# Side-chain changes in a minibinder against ABA4

A phenylalanine on a surface helix stands out at this site on ABA4, a fungal short-chain dehydrogenase/reductase. All structures and outcomes described here were computed, and none has been checked by experiment.

Target sequence: MAPSFTDKTILITGAGSGIGRATAIKLASLGVILLLSDINLKSAIETHTFCMFHAHHNTAAVDVSNSEECNSYIQEMISKGYTINHVFNCAGINPTAMPITEITDEYWDKLINTNLKGTFNITRAITPHLSSGSSIVNVSSVCGIVPVSHYSVYCATKYAVIGFSKCMALELGPRGIRTNVVAPGYINTPTNASVVEGEEAVRRMEGTVAMGRLGLPEEVADVVGFLMSDEARYVNGSVVEVNGGMNH

Starting binder, 65 residues: MEDSVELIEEKEYKSEESGKIYLAHIFKKGDIYFAFLYIAGELDAINSEESSKEAAEEWNKENVK

Backbone model:
Amino acid sequence: MAPSFTDKTILITGAGSGIGRATAIKLASLGVILLLSDINLKSAIETHTFCMFHAHHNTAAVDVSNSEECNSYIQEMISKGYTINHVFNCAGINPTAMPITEITDEYWDKLINTNLKGTFNITRAITPHLSSGSSIVNVSSVCGIVPVSHYSVYCATKYAVIGFSKCMALELGPRGIRTNVVAPGYINTPTNASVVEGEEAVRRMEGTVAMGRLGLPEEVADVVGFLMSDEARYVNGSVVEVNGGMNH
Amino acid sequence: MEDSVELIEEKEYKSEESGKIYLAHIFKKGDIYFAFLYIAGELDAINSEESSKEAAEEWNKENVK
């Protein structure tokens, strides 16, 4: 039986692009109400326009690194009468390769506060309002599972998201709330390697993937939809790799 | 203060030149109106920020190709 999302409300951070956008578009096509946010308001609005219409979709600008913004955003959604069933913590900053001696405090703070604290900020704010049957899906990376040279801070954030998520699975499980993690590998986005780095760089990346290609944001979205569905009702505390078979 | 936008208009336009169907949305945040326009079924939109609903409507109509 296909999962049912009719009348469900789903909150997505980082909804303005990439995996967050693809997930929003997928879930909208299943008849859900979406609460879409991104630090870039116009990007989040653009995602809203691509989603199958629902009168109660909501779109907002939210910087997940700012705990007061996260608290205010969640309180506003609750005050508007939303019952939030699922949360996708997708907001994050992509890494830049930096040797340890080049990493500034500003770069450290930016990654930690967005990729790790941002997931914490939203989770802390929303948890009092979740009920049995709810779920949380957080975004790690292949870099949360295996180390990558020159990516130390980014890897630290993605490893930490896994640890945090497993603690949430244990803590919230008695309330009937599931917490899981998706760990994407190389995913092709509009601002990705082929546009910035060229065809040779993309070919090298594909050579490290057993399936011989980059993944699509929609392919990650399919896994997120499954993790939120009733078919995943005994999946709690899991890390699902979506990488086409990286590193052998 | 509220950081969310409100969808205040959704319209469909058919281009006389191309025959394509465009979807046009206007969102409001305070005094700012966001006009978004795209071809139905395509994930590529153009947009503008306008100072009134009427200006946003005009921008959407003018850009139907």

That phenylalanine is the target's Phe50. In the starting model, the binder laid a sheet bearing Phe27, Phe34, Phe36 and Tyr38 across the target's helix, from Leu41 to Phe50. The binder's N-terminal loop ran beside a target strand at Thr59 and Ala60 and reached a second helix at Glu76 and Lys80. Each variant was made from the current lead, the best design so far, and compared with it.

## A45F

Predicted binding deteriorated after A45F. The binder's Ala45, in a loop, had rested its methyl group against the target's Glu46 and Phe50. With phenylalanine there, the binder could not be placed with confidence. Pairing two aromatic rings can be favorable, but there was probably too little room here.

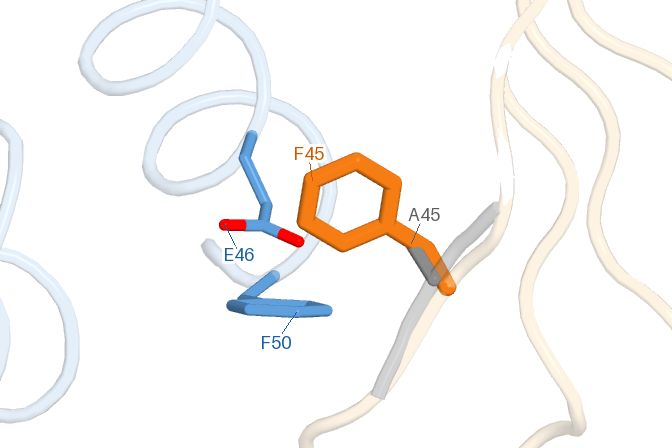
A45F laid onto the earlier design's pose, with the old side chain in gray, the new one in orange and the target's Glu46 and Phe50 in blue. Here and below, any dashes link polar atoms that lie close in one sampled model; the description keeps to bonds found in a majority of the models.

## A45M

With A45M, computed binding came out weaker than for the current lead. No reliable arrangement of the complex emerged to show what became of alanine's contacts. Methionine is flexible and can adapt where a ring cannot, so the result suggested that added volume itself was the difficulty. Alanine stayed.

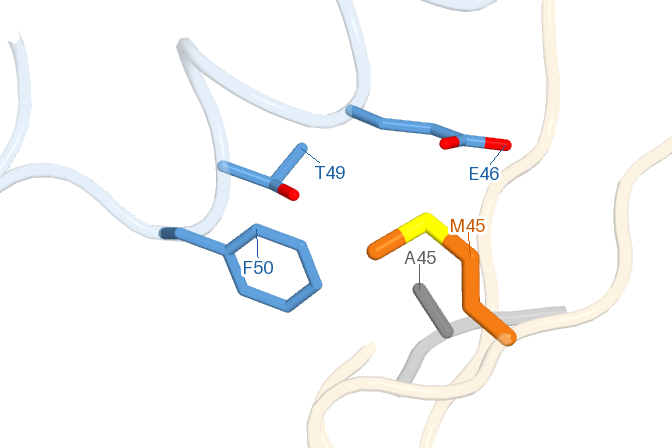
A45M beside the target's Glu46, Thr49 and Phe50.

## D3L

D3L, in the binder's N-terminal loop, strongly favored predicted binding. Asp3 had held its negative charge close to that of the target's Glu69. Leucine instead settled against the target's Glu69, Ser72 and Tyr73, while its backbone formed hydrogen bonds with the target's Glu76 and the backbone of Ala61. The binder's Ser4 gained a backbone hydrogen bond to Glu76 too, and its Glu10 replaced Leu7 against the target's Phe53.

Removing a repulsion and adding nonpolar surface probably both helped to seat the loop, although one substitution could not separate the two effects. D3L was carried forward.

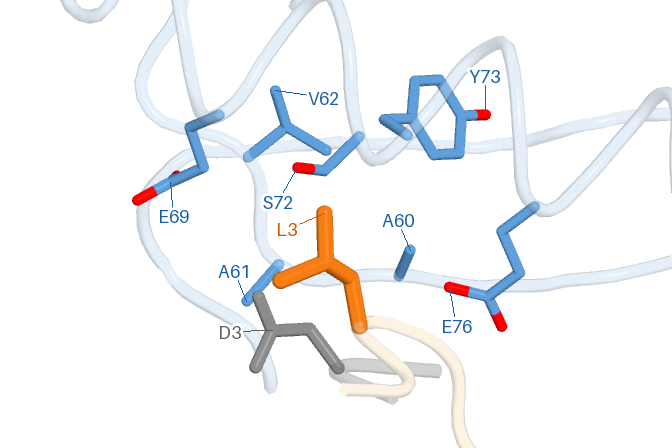
D3L among the target's Ala60, Ala61, Val62, Glu69, Ser72, Tyr73 and Glu76.

## V5Y

With V5Y introduced, the modelled affinity fell sharply. The binder's Val5 had done two jobs, nestling among the target's Leu41, Ile45 and Thr59 and pairing its backbone with that of Thr59. The tyrosine variant had no dependable placement. A long aromatic side chain probably overfilled a space suited to compact valine, and may have disturbed the backbone pairing as well.

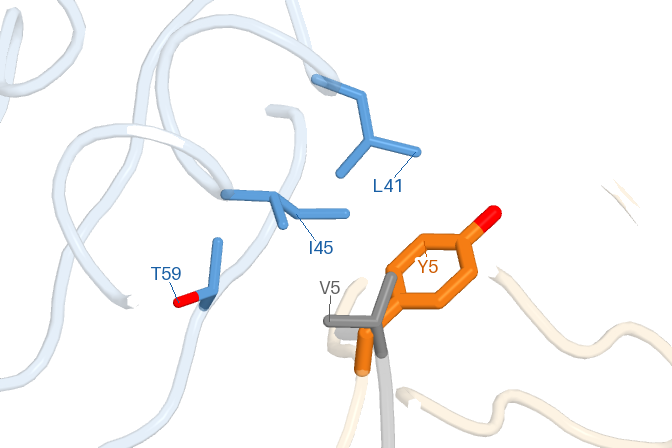
V5Y with the target's Leu41, Ile45 and Thr59.

## L7F

The L7F variant was predicted to engage the target about as strongly as the current lead did. Leu7, on the binder's first strand, only grazed the target's Phe53. Phenylalanine reached the target's His54, but the binder's Glu10 lost its contact with Phe53. One peripheral contact seemed to have been traded for another, and Leu7 was kept.

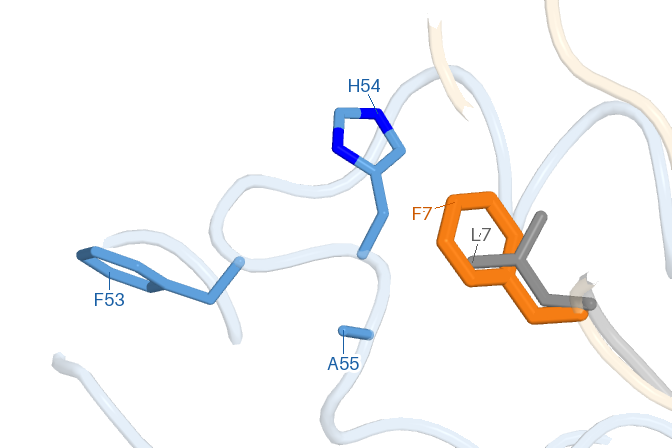
L7F near the target's Phe53, His54 and Ala55.

## D44N

The modelled complex bearing D44N was likely no different in strength from that of the current lead. At this binder loop position, both aspartate and asparagine merely brushed the target's Phe50. The change removed a charge while preserving shape, and that charge apparently mattered little here. It was not adopted.

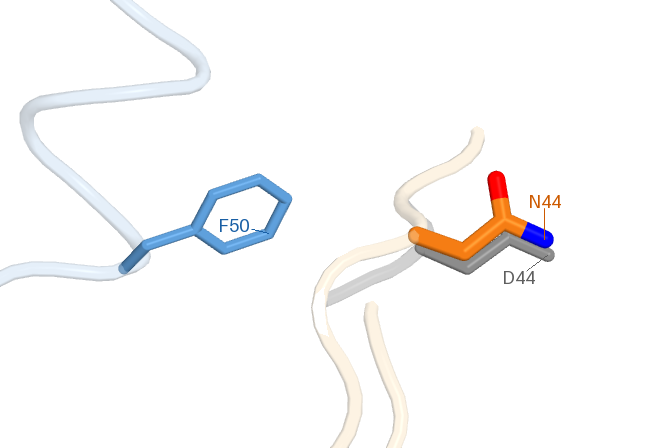
D44N beside the target's Phe50.

## F27Y

Predicted binding remained comparable after F27Y. Phe27, on the binder's second strand, lay against the target's Ile45, His48 and Thr49. Tyrosine kept the first two contacts and formed a hydrogen bond with Thr49. A hydroxyl gives up bonds to water when it enters an interface, which may explain why the new bond brought no net gain. The current lead retained phenylalanine.

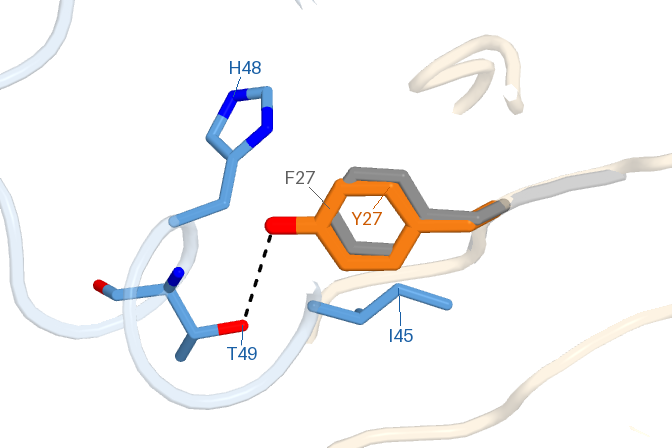
F27Y with the target's Ile45, His48 and Thr49.

## F34E

With F34E, binding was computed to be far weaker than for the current lead. Phe34, on the binder's third strand, had covered the target's Leu41, Lys42 and Ile45, and the glutamate variant gave no trustworthy complex. A nearby lysine might seem to invite an acid, but much of a lysine is hydrocarbon. Together with leucine and isoleucine, it probably presented a greasy patch that suited a ring much better than a charge.

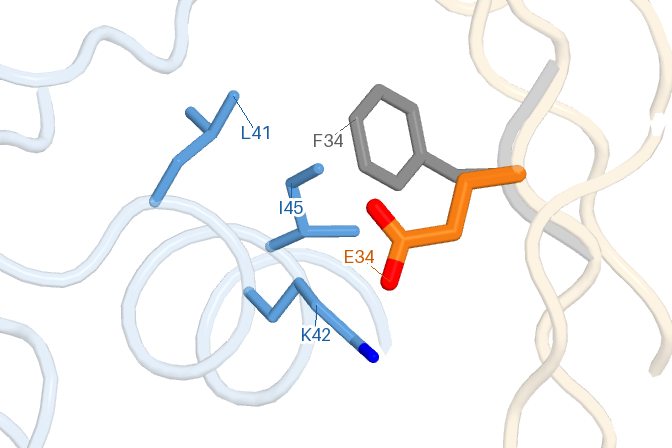
F34E laid onto the earlier design's pose, with the target's Leu41, Lys42 and Ile45.

## F27V

F27V heavily disfavored binding in the prediction. The binder's ring had spanned the target's Ile45, His48 and Thr49, and with valine the binder's position became uncertain. Valine is hydrophobic and well suited to strands, but it was probably too short to cover this surface. Since tyrosine had been tolerated, the position appeared to need the reach and breadth of an aromatic ring.

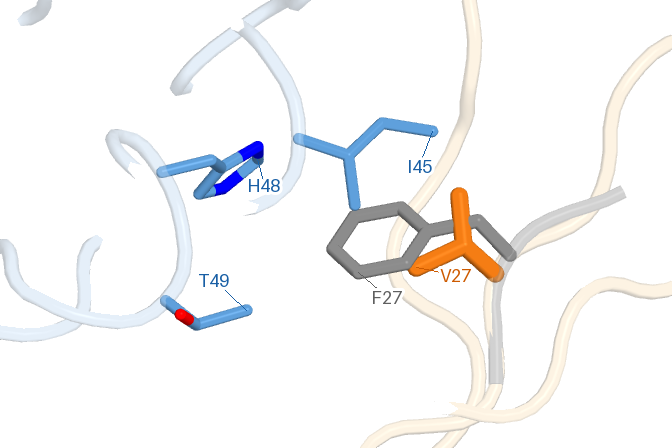
F27V facing the target's Ile45, His48 and Thr49.

## K29R

The expected affinity fell once K29R was introduced. On the binder's second strand, lysine and arginine alike made only glancing contact with the target's Leu41 and Ala61. Elsewhere, packing was lost between the binder's Glu2 and the target's Glu76, and between the binder's Leu3 and the target's Glu69. The bulkier arginine may have nudged the N-terminal loop, but its own contacts did not explain the decline.

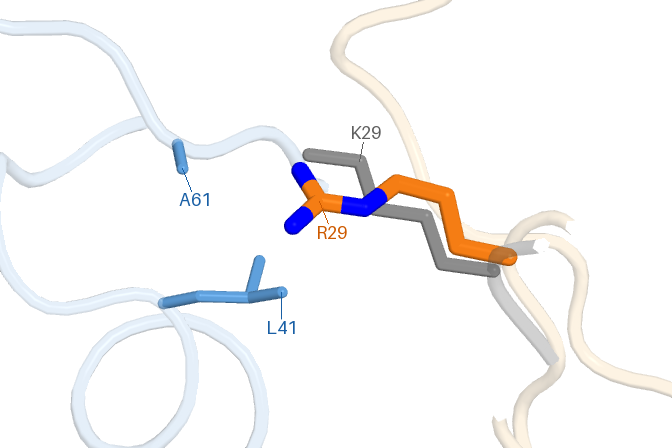
K29R near the target's Leu41 and Ala61.

## Y38H

In the model, the Y38H variant engaged the target far more strongly than the current lead did. Tyr38, on the binder's third strand, had leaned on the target's Thr49 and Phe50 and formed a hydrogen bond with the backbone of Thr49. Histidine kept both packing contacts without that bond.

The contacts alone did not account for so large a gain. Possibly the smaller ring let the sheet sit more comfortably on the helix. Y38H joined D3L in the current lead.

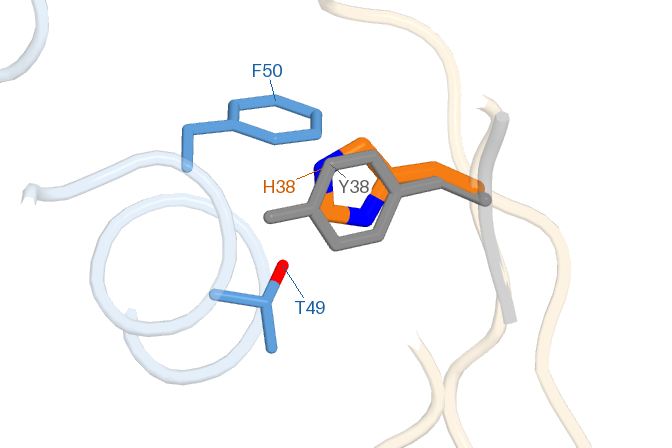
Y38H against the target's Thr49 and Phe50.

## A45N

The predicted complex bearing A45N was likely looser than that of the current lead. The binder's Ala45 had touched both Glu46 and Phe50 of the target. Asparagine stayed against Glu46 and added a hydrogen bond to it, but lost Phe50. The polar bond apparently did not make up for the close fit of a methyl group, and the change was set aside.

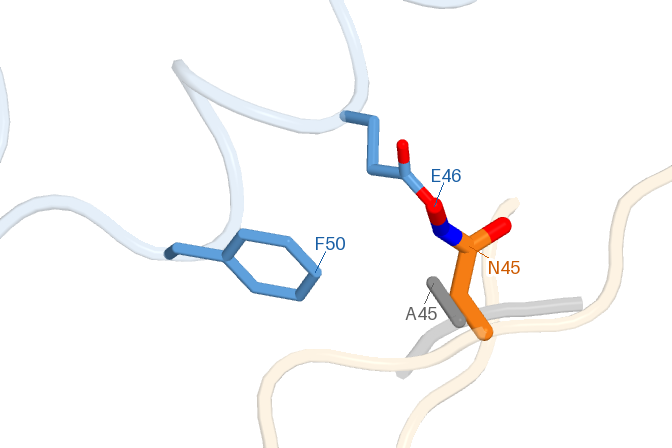
A45N with the target's Glu46 and Phe50.

## E49P

Computed binding deteriorated greatly after E49P. Glu49, on the binder's fourth strand, had formed a salt bridge with the target's Lys42, whereas proline made no lasting contact. The binder's Asn47 also lost its hydrogen bond to Lys42, and its Phe34 and His38 came away from the target's Leu41 and Thr49, respectively. Proline restricts the backbone and lacks the amide hydrogen used in strand pairing, so distortion of the sheet may have added to the cost of losing the charge.

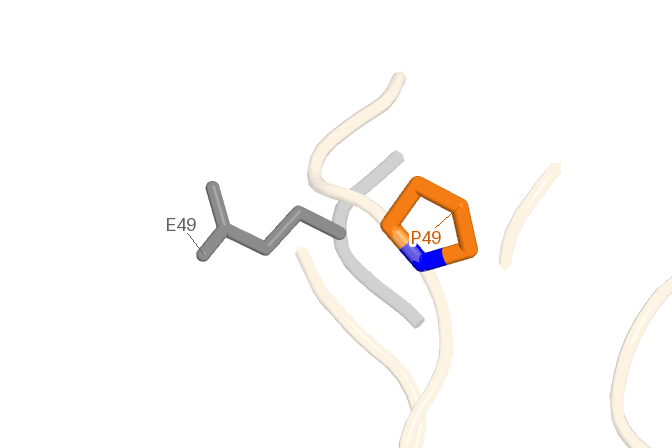
E49P, with the old binder laid onto the new pose and no target residue close enough to be drawn.

## E2K

With E2K, predicted binding came out about equal to that of the current lead. The binder's Glu2 had formed a salt bridge with the target's Lys80 while lying against the like-charged Glu76. Lysine only skimmed Glu76, and the binder's Ser4 lost a hydrogen bond to the target's Asn58. The relief from repulsion probably offset the lost attractions. Glu2 was retained.

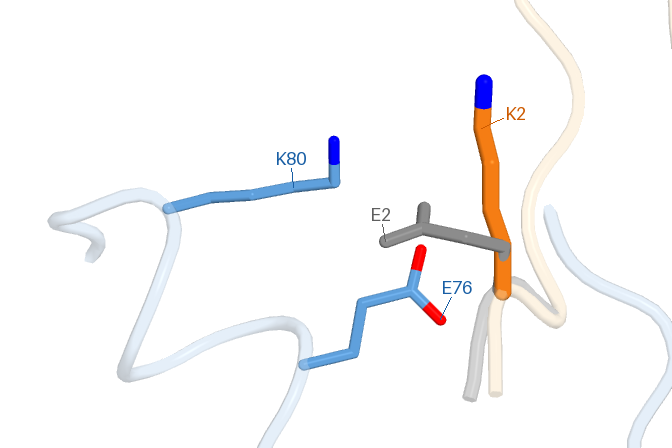
E2K near the target's Glu76 and Lys80.

## A45L

A45L strongly disfavored modelled binding. Leucine still touched the target's Glu46 and Phe50, as alanine had, but the binder's nearby Leu43 lost contact with the target's Ile25. The larger side chain probably propped the loop away from the surface. That reading also fitted phenylalanine, methionine and asparagine, which differ in chemistry but are all larger than alanine.

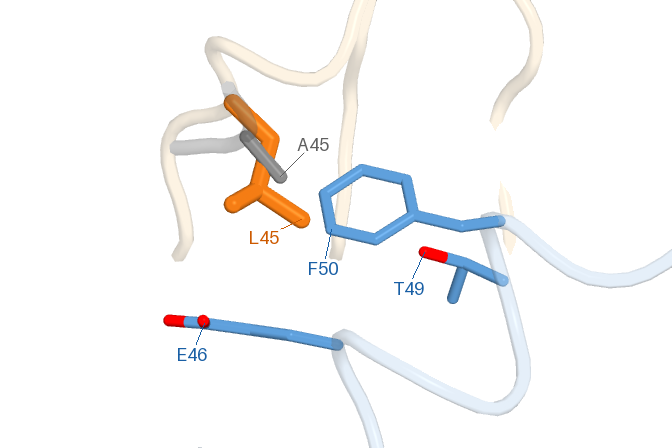
A45L beside the target's Glu46, Thr49 and Phe50.

## The resulting design and the target's preferences

The best design carried D3L and Y38H. Its interface was modelled with confidence, and it was predicted to bind far better than the starting binder.

Final sequence: MELSVELIEEKEYKSEESGKIYLAHIFKKGDIYFAFLHIAGELDAINSEESSKEAAEEWNKENVK

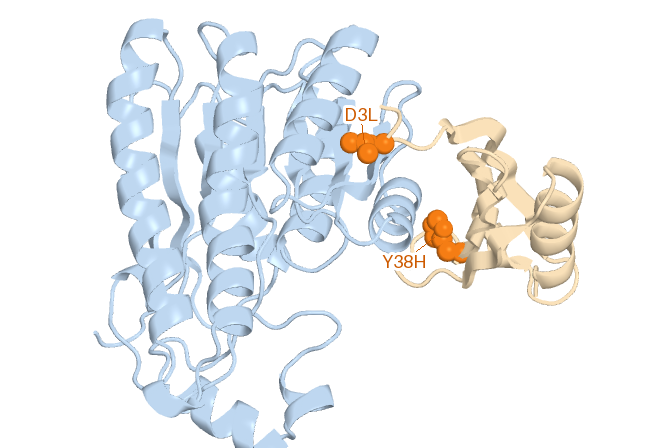
The whole final complex, with the target in pale blue, the binder in pale orange and the changed side chains, Leu3 and His38, as orange spheres.

Over the target's helix from Leu41 to Phe50, the predictions favored a broad aromatic face. The binder's Phe34 suited the patch around the target's Leu41 and Ile45, and binder position 27 accepted phenylalanine or tyrosine. The binder's Phe36 and Leu43 also made packing contacts, though neither was varied. Near the target's Phe50, smaller binder residues were preferred: histidine over tyrosine at 38, and alanine over every alternative tried at 45. The binder's Glu49 gave the target's Lys42 an acidic partner.

In the binder's N-terminal loop, the predictions favored nonpolar leucine at 3 and compact valine at 5, both with their backbones paired to the target's strand. Binder positions 2, 7 and 44 tolerated the changes tried. The computed results argued against an acid at binder position 3 or 34, a large ring at 5, a short side chain at 27, arginine at 29, extra bulk at 45 and proline at 49.